Side-chain substitutions in a minibinder against a Chitinophaga DUF1569 protein

The target was a DUF1569 domain-containing protein from Chitinophaga.

Target sequence: MMATDFLTAPQLTVYLERLHEDTPAVWGKMNAIQMLEHLGAALQASCNTKGPQEVVTPPEKIDQYKAFLHNDQEIRRHTPSPLQGEIPPPPRAADIATAADRLLEEVNNFHTYFQQLPERQTVHHIFGLLDYNEWLLFHKKHIEHHFRQFAVL

Starting minibinder sequence: GLMEKVKDKILSQDYEYEGQKLTVDAEPDPENPKNIKIKIKNEDGEEENLLARVFYSEVNDDEIEANVVVIPSADMDPGEVPLEPLFTFYLKR

Folding the sequences together gives this model.
């Protein structure tokens, strides 16, 4: 499925309807509300000039990392870093319906932000400067990863 | 400062991975004040050392978001690097 078809309210709702407040994560420490808010924060960061301004990846490796965005490889479920996801931020939404509505709003804001100025690029701290197409690829992989984490994808 | 608050947050938690307790130590990097060194030991005595950079952004007048991001080593492939912050903390100013 193309990233532009995936990152739509109709398509994401297919998965969100399977998600309940008590749906357990298959791995990690997040609950369902925390996971949805984590995804929303990533979408906001892609549109925020006050987000990361520095790239931690060595400049010579950036092309290799960007090639990962263009392939079909998943983000690994059980990353080798055992601390990943051990301390989730506290949930802010009162319920999962509110968290899901907020995520869909952030997806729409993401599309609007880049479609208003097609040449926009913003920084990802690992991948460097990403344009709209590269952010679409990232957000698709990222959302798929967490939907697999909760067994709704 | 903020880095000491980040260190304290990391050290104040209990960690578990695949049913094993983890011993975690964290220390600001003396060579780069934006970085923090993290040591992880599992119950088998295996150690992992991570270098991470801490990114700060204001949430509101009273809160700062701190994102702890693993710095890729020369030997890491994209699928092996955490592509998300290792931690996200909310700190009081």
């Amino acid at each position: 499925m193309m990233a532009t078809d995936f990152l739509t309210a109709p398509q994401l709702t297919v998965y969100l309807e399977r998600l309940h407040e008590d749906t357990p994560a298959v791995w990690g420490k997040m609950n369902a509300i925390q996971m949805l808010e984590h995804l929303g924060a990533a979408l906001q960061a892609s549109c925020n000039t006050k987000g990361p301004q520095e790239v931690v990846t060595p400049p010579e490796k950036i092309d290799q990392y960007k090639a990962f965005l263009h392939n079909d490889q998943e983000i690994r479920r059980h990353t080798p870093s055992p601390l990943q996801g051990e301390i989730p931020p506290p949930p802010r939404a009162a319920d999962i319906a509110t968290a899901a509505d907020r995520l869909l709003e952030e997806v729409n804001n993401f599309h609007t932000y880049f479609q208003q100025l097609p040449e926009r690029q913003t920084v990802h701290h690992i991948f460097g400067l990403l344009d709209y197409n590269e952010w679409l690829l990232f957000h698709k992989k990222h959302i798929e990863h967490h939907f697999r984490q909760f067994a709704v994808l | 400062g903020l880095m000491e608050k980040v260190k304290d947050k990391i050290l104040s938690q209990d960690y578990e991975y695949e049913g094993q307790k983890l011993t975690v130590d964290a220390e600001p990097d003396p060579e780069n004040p934006k970085n923090i060194k993290i040591k992880i030991k599992n119950e088998d005595g295996e150690e992992e050392n991570l270098l991470a950079r801490v990114f700060y952004s204001e949430v509101n007048d009273d809160e700062i978001e701190a994102n702890v991001v693993v710095i890729p080593s020369a030997d890491m492939d994209p699928g092996e690097v955490p592509l998300e912050p290792l931690f996200t903390f909310y700190l009081k100013r």

All structures and binding outcomes described here came from computational prediction, and none was measured.

The first mutant carried Tyr17→Phe, in a binder loop where the tyrosine lay against target Pro82. Predicted binding was unchanged, so the starting design remained the reference, the best design so far. Phenylalanine kept the proline contact and also reached target His78, which suggested that the hydroxyl was dispensable.

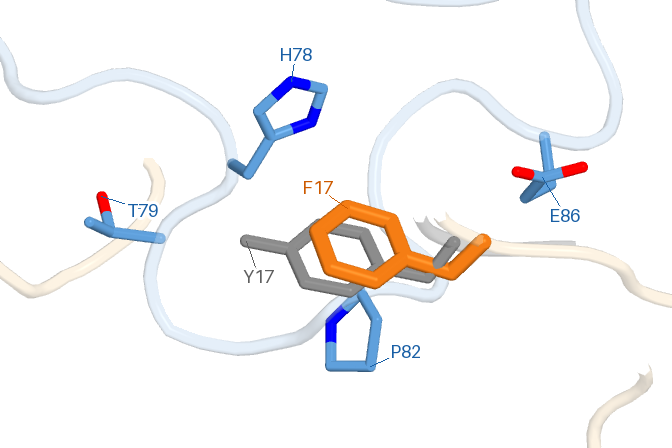
Binder Tyr17→Phe near target His78 and Pro82, with the old side chain in gray, the new one in orange and target residues in blue. Dashes in these pictures mark polar contacts in a single prediction; the text counts only contacts that most of the models share.

Ser73→Leu/Phe87→Tyr/Phe89→Tyr altered a loop serine that grazed target Lys61 and two rings on the binder's fifth strand. Both rings touched target Ile87, and Phe87 also met target Leu83. Predicted affinity decreased, and the mutant was set aside. Binder Tyr87 hydrogen-bonded to the backbone of target Leu83 and Gln84, Tyr89 moved to target Glu86, and Leu73 made a backbone hydrogen bond with target Lys61. The binder shifted, and its positions 13, 15, 87 and 89 all lost target Ile87. The new polar contacts may not have repaid that loss of hydrophobic packing.

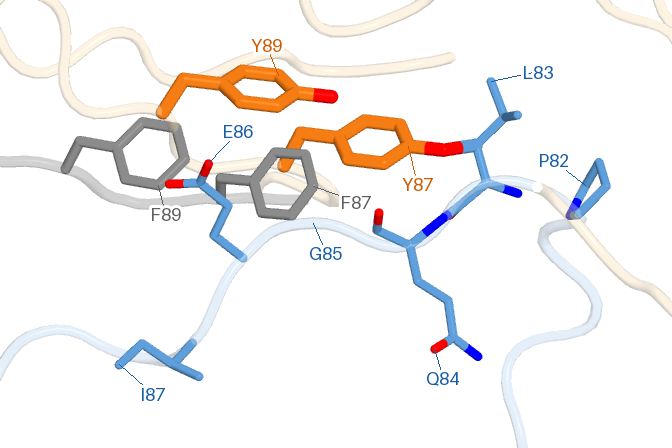
Binder Phe87→Tyr/Phe89→Tyr beside the target stretch from Pro82 to Ile87.

On the binder's third strand, Phe55→Met replaced a ring that rested on target Glu54, Val56 and His125. This mutant was a better predicted binder and became the reference. Methionine retained the contacts with Glu54 and His125. Elsewhere, binder Glu65 gained a salt bridge to target Lys50, and binder Pro72 and Leu83 reached target Pro58 and Ile126, respectively. A slimmer, flexible side chain perhaps suited this partly polar patch and let the surrounding interface settle.

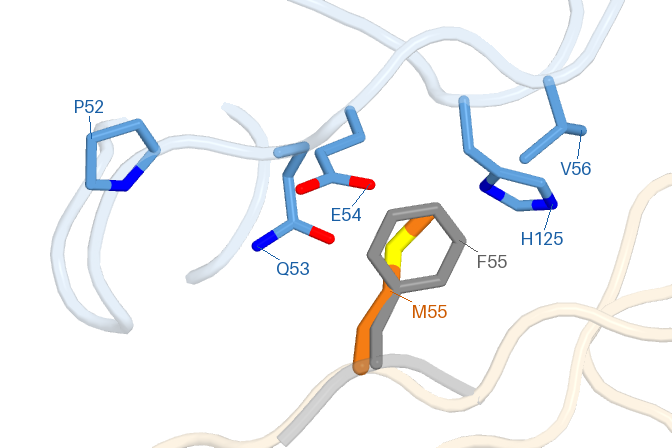
Binder Phe55→Met with target Glu54, Val56 and His125.

Glu80→Gln removed the charge from a binder loop residue lying against target Pro80. Predicted affinity stayed about the same, and the reference was kept. Glutamine touched the same proline, so the charge appeared to matter little there.

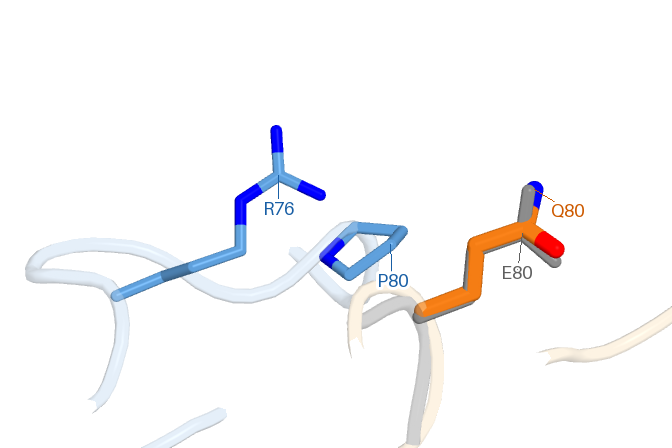
Binder Glu80→Gln with target Arg76 and Pro80.

The next mutant was Met55→Lys/Met76→Tyr/Pro78→Tyr. Binder Met55 had touched target Glu54 and His125, while in the long loop after the fourth strand, Met76 made backbone hydrogen bonds with target Lys61 and Tyr65, and Pro78 met target Gln64 and Tyr65. Predicted binding was essentially unchanged, and nothing was carried forward. Lysine hydrogen-bonded to the backbone of target Pro52, but neither new tyrosine engaged the target firmly. Gains elsewhere, including a hydrogen bond from binder Gln13 to the backbone of target Glu86, may have balanced the losses.

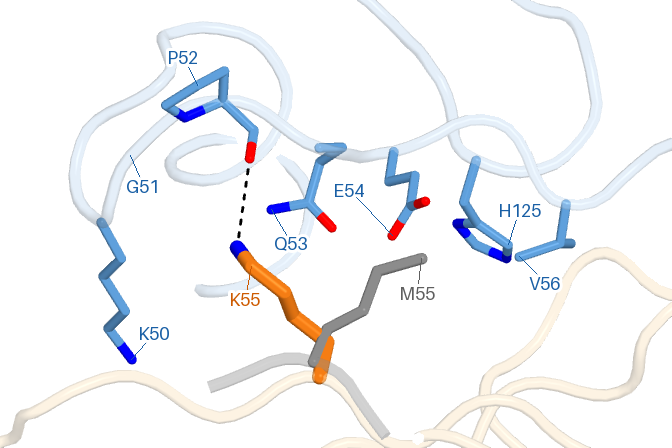
Binder Met55→Lys near target Pro52, Glu54 and His125.

Met55→Tyr/Phe87→Val/Thr88→Tyr changed the same methionine along with two fifth-strand residues: Phe87, which covered target Leu83 and Ile87, and Thr88, which touched target Pro89. Predicted affinity decreased sharply, leaving the reference in place. Binder Tyr55 hydrogen-bonded to the backbone of target Glu54, and Tyr88 to target His38. However, Val87 no longer reached target Leu83, and binder Tyr15 lost target Ile87. Thinner hydrophobic packing was a plausible cause, although the bulk of either new tyrosine could also have contributed.

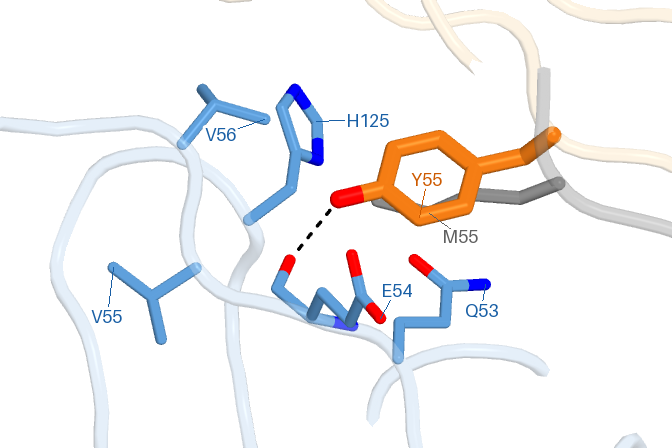
Binder Met55→Tyr with target Gln53, Glu54, Val56 and His125.

Glu48→Phe/Arg53→Lys/Tyr90→Leu involved the binder's third and fifth strands. Glu48 had skimmed target residues Pro80 to Pro82, Arg53 had formed a salt bridge with target Glu54 while touching Val56, and Tyr90 had leaned on target Pro89. The combination was predicted to destabilize the complex and was dropped. Lysine preserved the arginine's contacts and phenylalanine met target Pro82, but leucine gave up target Pro89. Aromatic rings stack well on proline, so that loss may have mattered, though it was not tested alone.

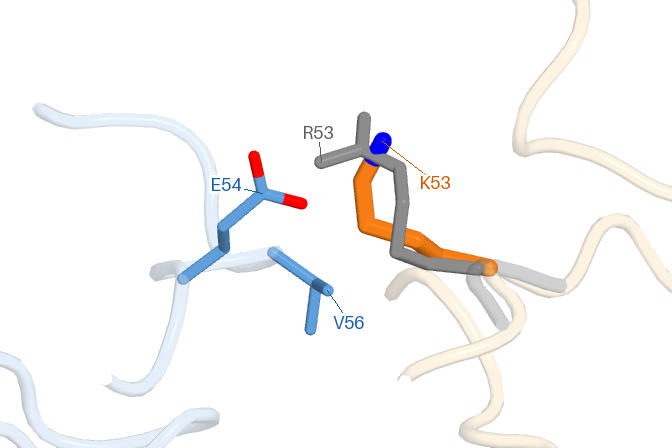
Binder Arg53→Lys with target Glu54 and Val56.

Glu48→Asn/Pro72→Asn/Pro78→Thr changed that lightly engaged glutamate and two prolines in the binder's long loop. Pro72 had nestled among target Val56, Thr57, Pro58, Tyr65 and Ile126, with Pro78 against target Gln64 and Tyr65. This mutant was a far poorer predicted binder than the reference. Neither proline replacement held a lasting contact, and binder Ala74 and Met76 lost their backbone hydrogen bonds with target Lys61. The polar residues probably sacrificed both nonpolar packing and the stiffness that proline gives a loop.

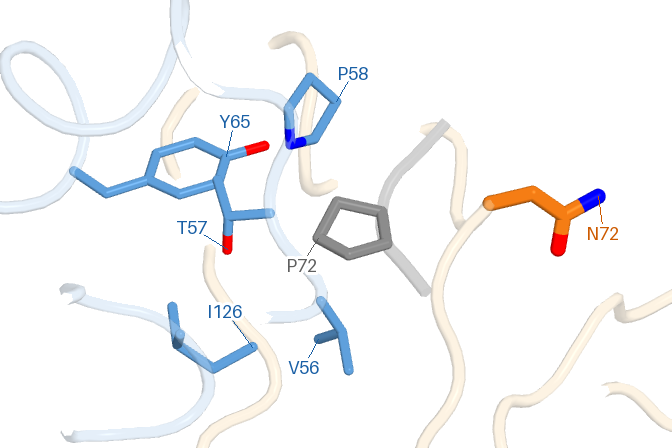
Binder Pro72→Asn with target Val56, Thr57, Pro58, Tyr65 and Ile126.

Leu22→Trp/Pro72→Leu/Thr88→Phe enlarged three binder residues: a loop leucine on target Pro82, the proline in the pocket just described, and the threonine on target Pro89. Predicted binding was reduced, and the reference stood. Tryptophan spanned target Pro82 and Leu83, and phenylalanine kept target Pro89. Binder Leu72 held target Tyr65 and Ile126 but lost the pocket's other side, from Val56 to Pro58. Hydrophobicity alone may therefore have been no substitute for proline's compact ring.

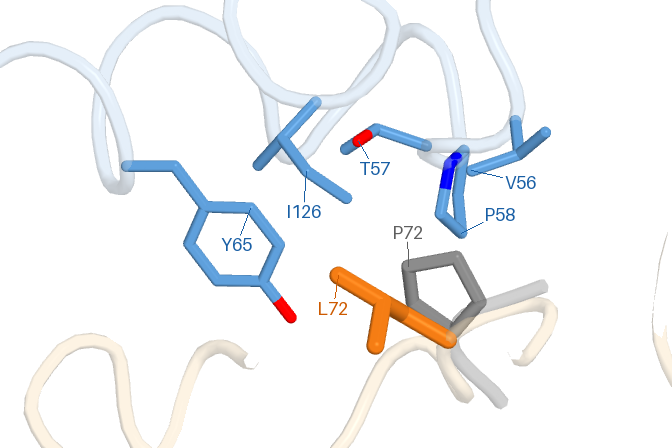
Binder Pro72→Leu with target Val56, Thr57, Pro58, Tyr65 and Ile126.

Glu16→Lys/Pro72→Asp reversed the charge of a binder loop residue that only brushed target Glu86 and put an acid in place of the pocket proline. Relative to the reference, predicted affinity decreased. Lysine remained just as peripheral, whereas aspartate found no stable partner and binder Met76 lost its backbone hydrogen bond with target Lys61. The aspartate was the likelier cause, since a carboxylate is costly to remove from water for a largely nonpolar site.

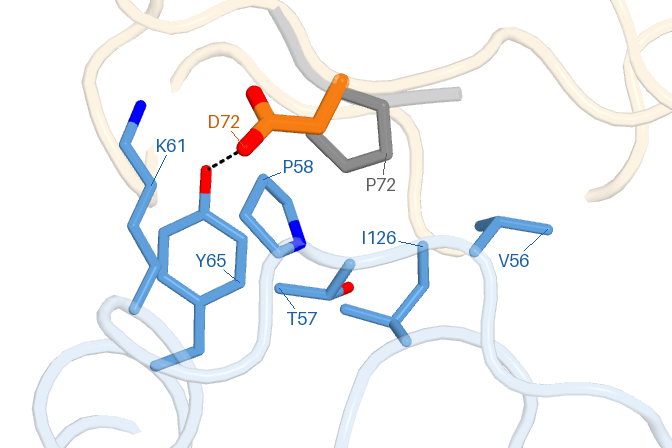
Binder Pro72→Asp near target Val56, Lys61, Tyr65 and Ile126.

In Met55→Leu/Glu63→Arg, the methionine against target Glu54 and His125 was replaced together with a fourth-strand glutamate that formed a salt bridge with target Arg92. The mutant was inferior by the score and was not kept. Leucine maintained the methionine's contacts and added target Pro52, but the arginine made no lasting contact, and the bridge from binder Glu65 to target Lys50 also disappeared. Lost charge pairing, perhaps with repulsion from target Arg92, offered the simplest explanation.

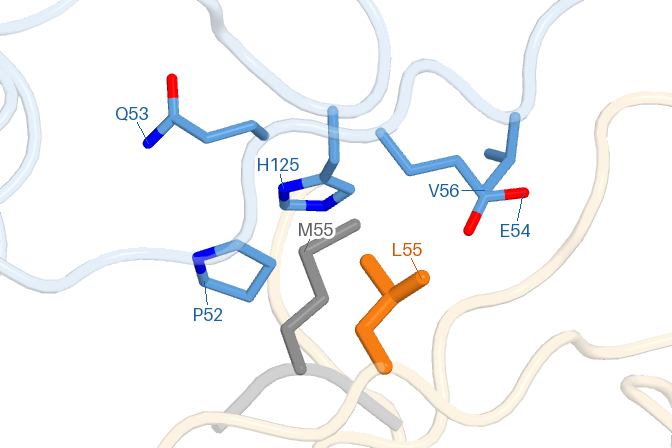
Binder Met55→Leu with target Pro52, Glu54 and His125.

Gln13→Asn/Glu18→Asp/Glu48→Leu shortened two binder loop residues and made a strand residue nonpolar. Gln13 had touched target Ile87, Glu18 had no consistent partner, and Glu48 lay at the fringe of target Pro82 and its neighbors. Predicted binding was unchanged, as was the reference. Asparagine still reached target Ile87 and leucine settled on target Pro82, while backbone hydrogen bonds were lost elsewhere. These positions seemed tolerant, though small effects could have cancelled.

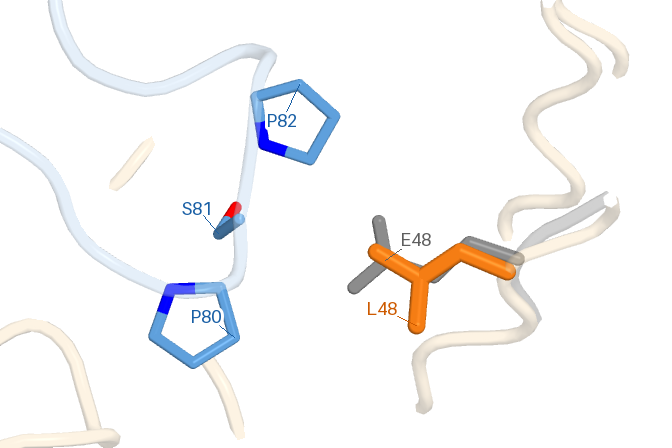
Binder Glu48→Leu with target Pro80, Ser81 and Pro82.

Arg53→Met/Pro78→Gln/Leu86→Ser replaced the binder arginine paired with target Glu54, the proline against target Gln64 and Tyr65, and a fifth-strand leucine on target Leu83 and Gln84. The set was predicted neither to stabilize nor to destabilize the complex, and it was not adopted. The binder repositioned, with Met53 against target Val56, Thr57 and Ile126, and Gln78 scarcely reaching target Gln64. The backbone of Ser86 hydrogen-bonded to that of target Gly85 and Glu86. One group of contacts had apparently been traded for another of similar worth.

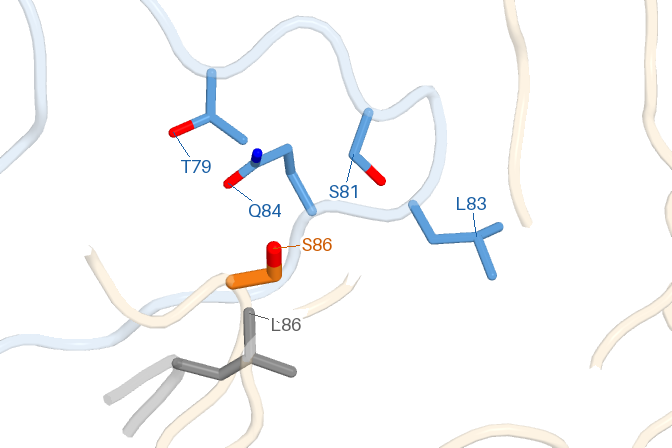
Binder Leu86→Ser near target Ser81, Leu83 and Gln84.

Tyr17→Phe/Pro78→Ile returned to the binder tyrosine on target Pro82 and the proline on target Gln64 and Tyr65. Predicted affinity increased, and both substitutions joined Met55 in a new reference. Phenylalanine again touched target His78 and Pro82, while isoleucine lay against target Tyr65, Phe68 and Phe127. Because Tyr17→Phe alone had been neutral in the starting design, isoleucine probably supplied the gain. Its branched hydrocarbon seemed to fit an aromatic patch that tyrosine, threonine and glutamine had not engaged from this position.

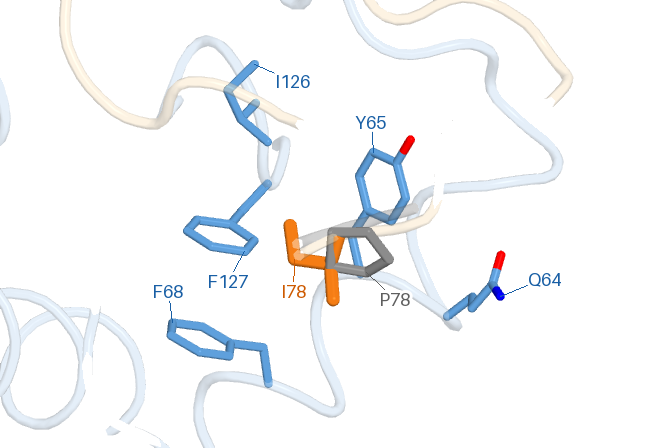
Binder Pro78→Ile with target Gln64, Tyr65, Phe68 and Phe127.

Gln13→His/Val70→Phe/Gly79→Asp changed the binder glutamine on target Ile87, a fourth-strand valine in marginal contact with target Val56 and Ile126, and a loop glycine with a backbone hydrogen bond to target Arg76. Predicted binding was improved, making this mutant the reference. Histidine stayed on target Ile87 and added a hydrogen bond to target Glu86, while the other two positions kept much the same contacts. Binder Asp77 gained a hydrogen bond to target Gln64, and binder Ile38 met target Leu83. Adding polar bonds while keeping target Ile87 covered may have helped, but no single substitution could be credited.

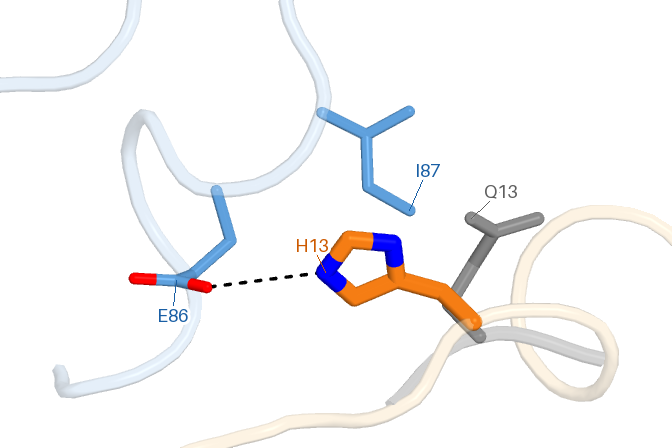
Binder Gln13→His with target Glu86 and Ile87.

The best design overall carried Gln13→His/Tyr17→Phe/Phe55→Met/Val70→Phe/Pro78→Ile/Gly79→Asp. It was a far better predicted binder than the starting design, and its interface was modelled with confidence.

Final sequence: GLMEKVKDKILSHDYEFEGQKLTVDAEPDPENPKNIKIKIKNEDGEEENLLARVMYSEVNDDEIEANVVFIPSADMDIDEVPLEPLFTFYLKR

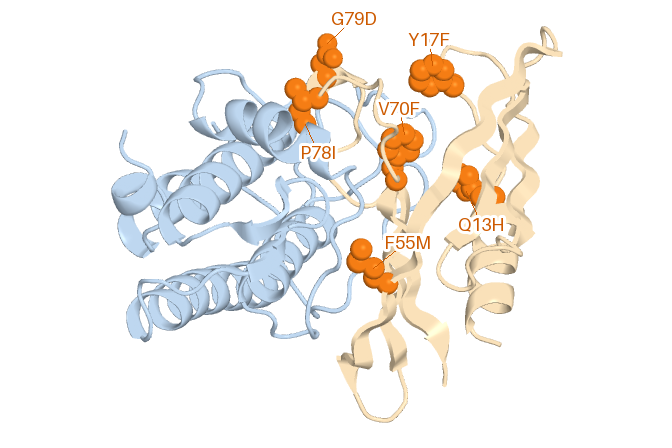
The final complex, with the target in pale blue, the binder in pale orange and side chains that differ from the start as orange spheres.

The predictions favored hydrophobic cover over two regions of this target. Along the target loop from Pro82 to Pro89, that cover came mainly from binder Tyr15, Phe17, Leu22, Phe87, Phe89 and Tyr90, with His13 adding a hydrogen bond. Around target Val56, Tyr65, Phe68, Ile126 and Phe127, they favored a compact proline at binder position 72 and a branched, nonpolar isoleucine at 78. At binder position 55, flexible methionine was preferred to phenylalanine, the only gain shown by a lone substitution.

The favored design also matched the target's charges, pairing binder Lys34 and Arg53 with target Glu54, binder Glu63 with target Arg92, and binder Glu65 with target Lys50. Binder Glu84 hydrogen-bonded to target His38, His142 and His146, although it was never varied. On the less direct evidence of combined substitutions, the predictions argued against replacing binder Pro72, reversing the charge of Glu63, or disturbing the rings at binder positions 87, 89 and 90. Extra hydrogen bonds did not raise predicted affinity in the mutants that lost packing around target Ile87.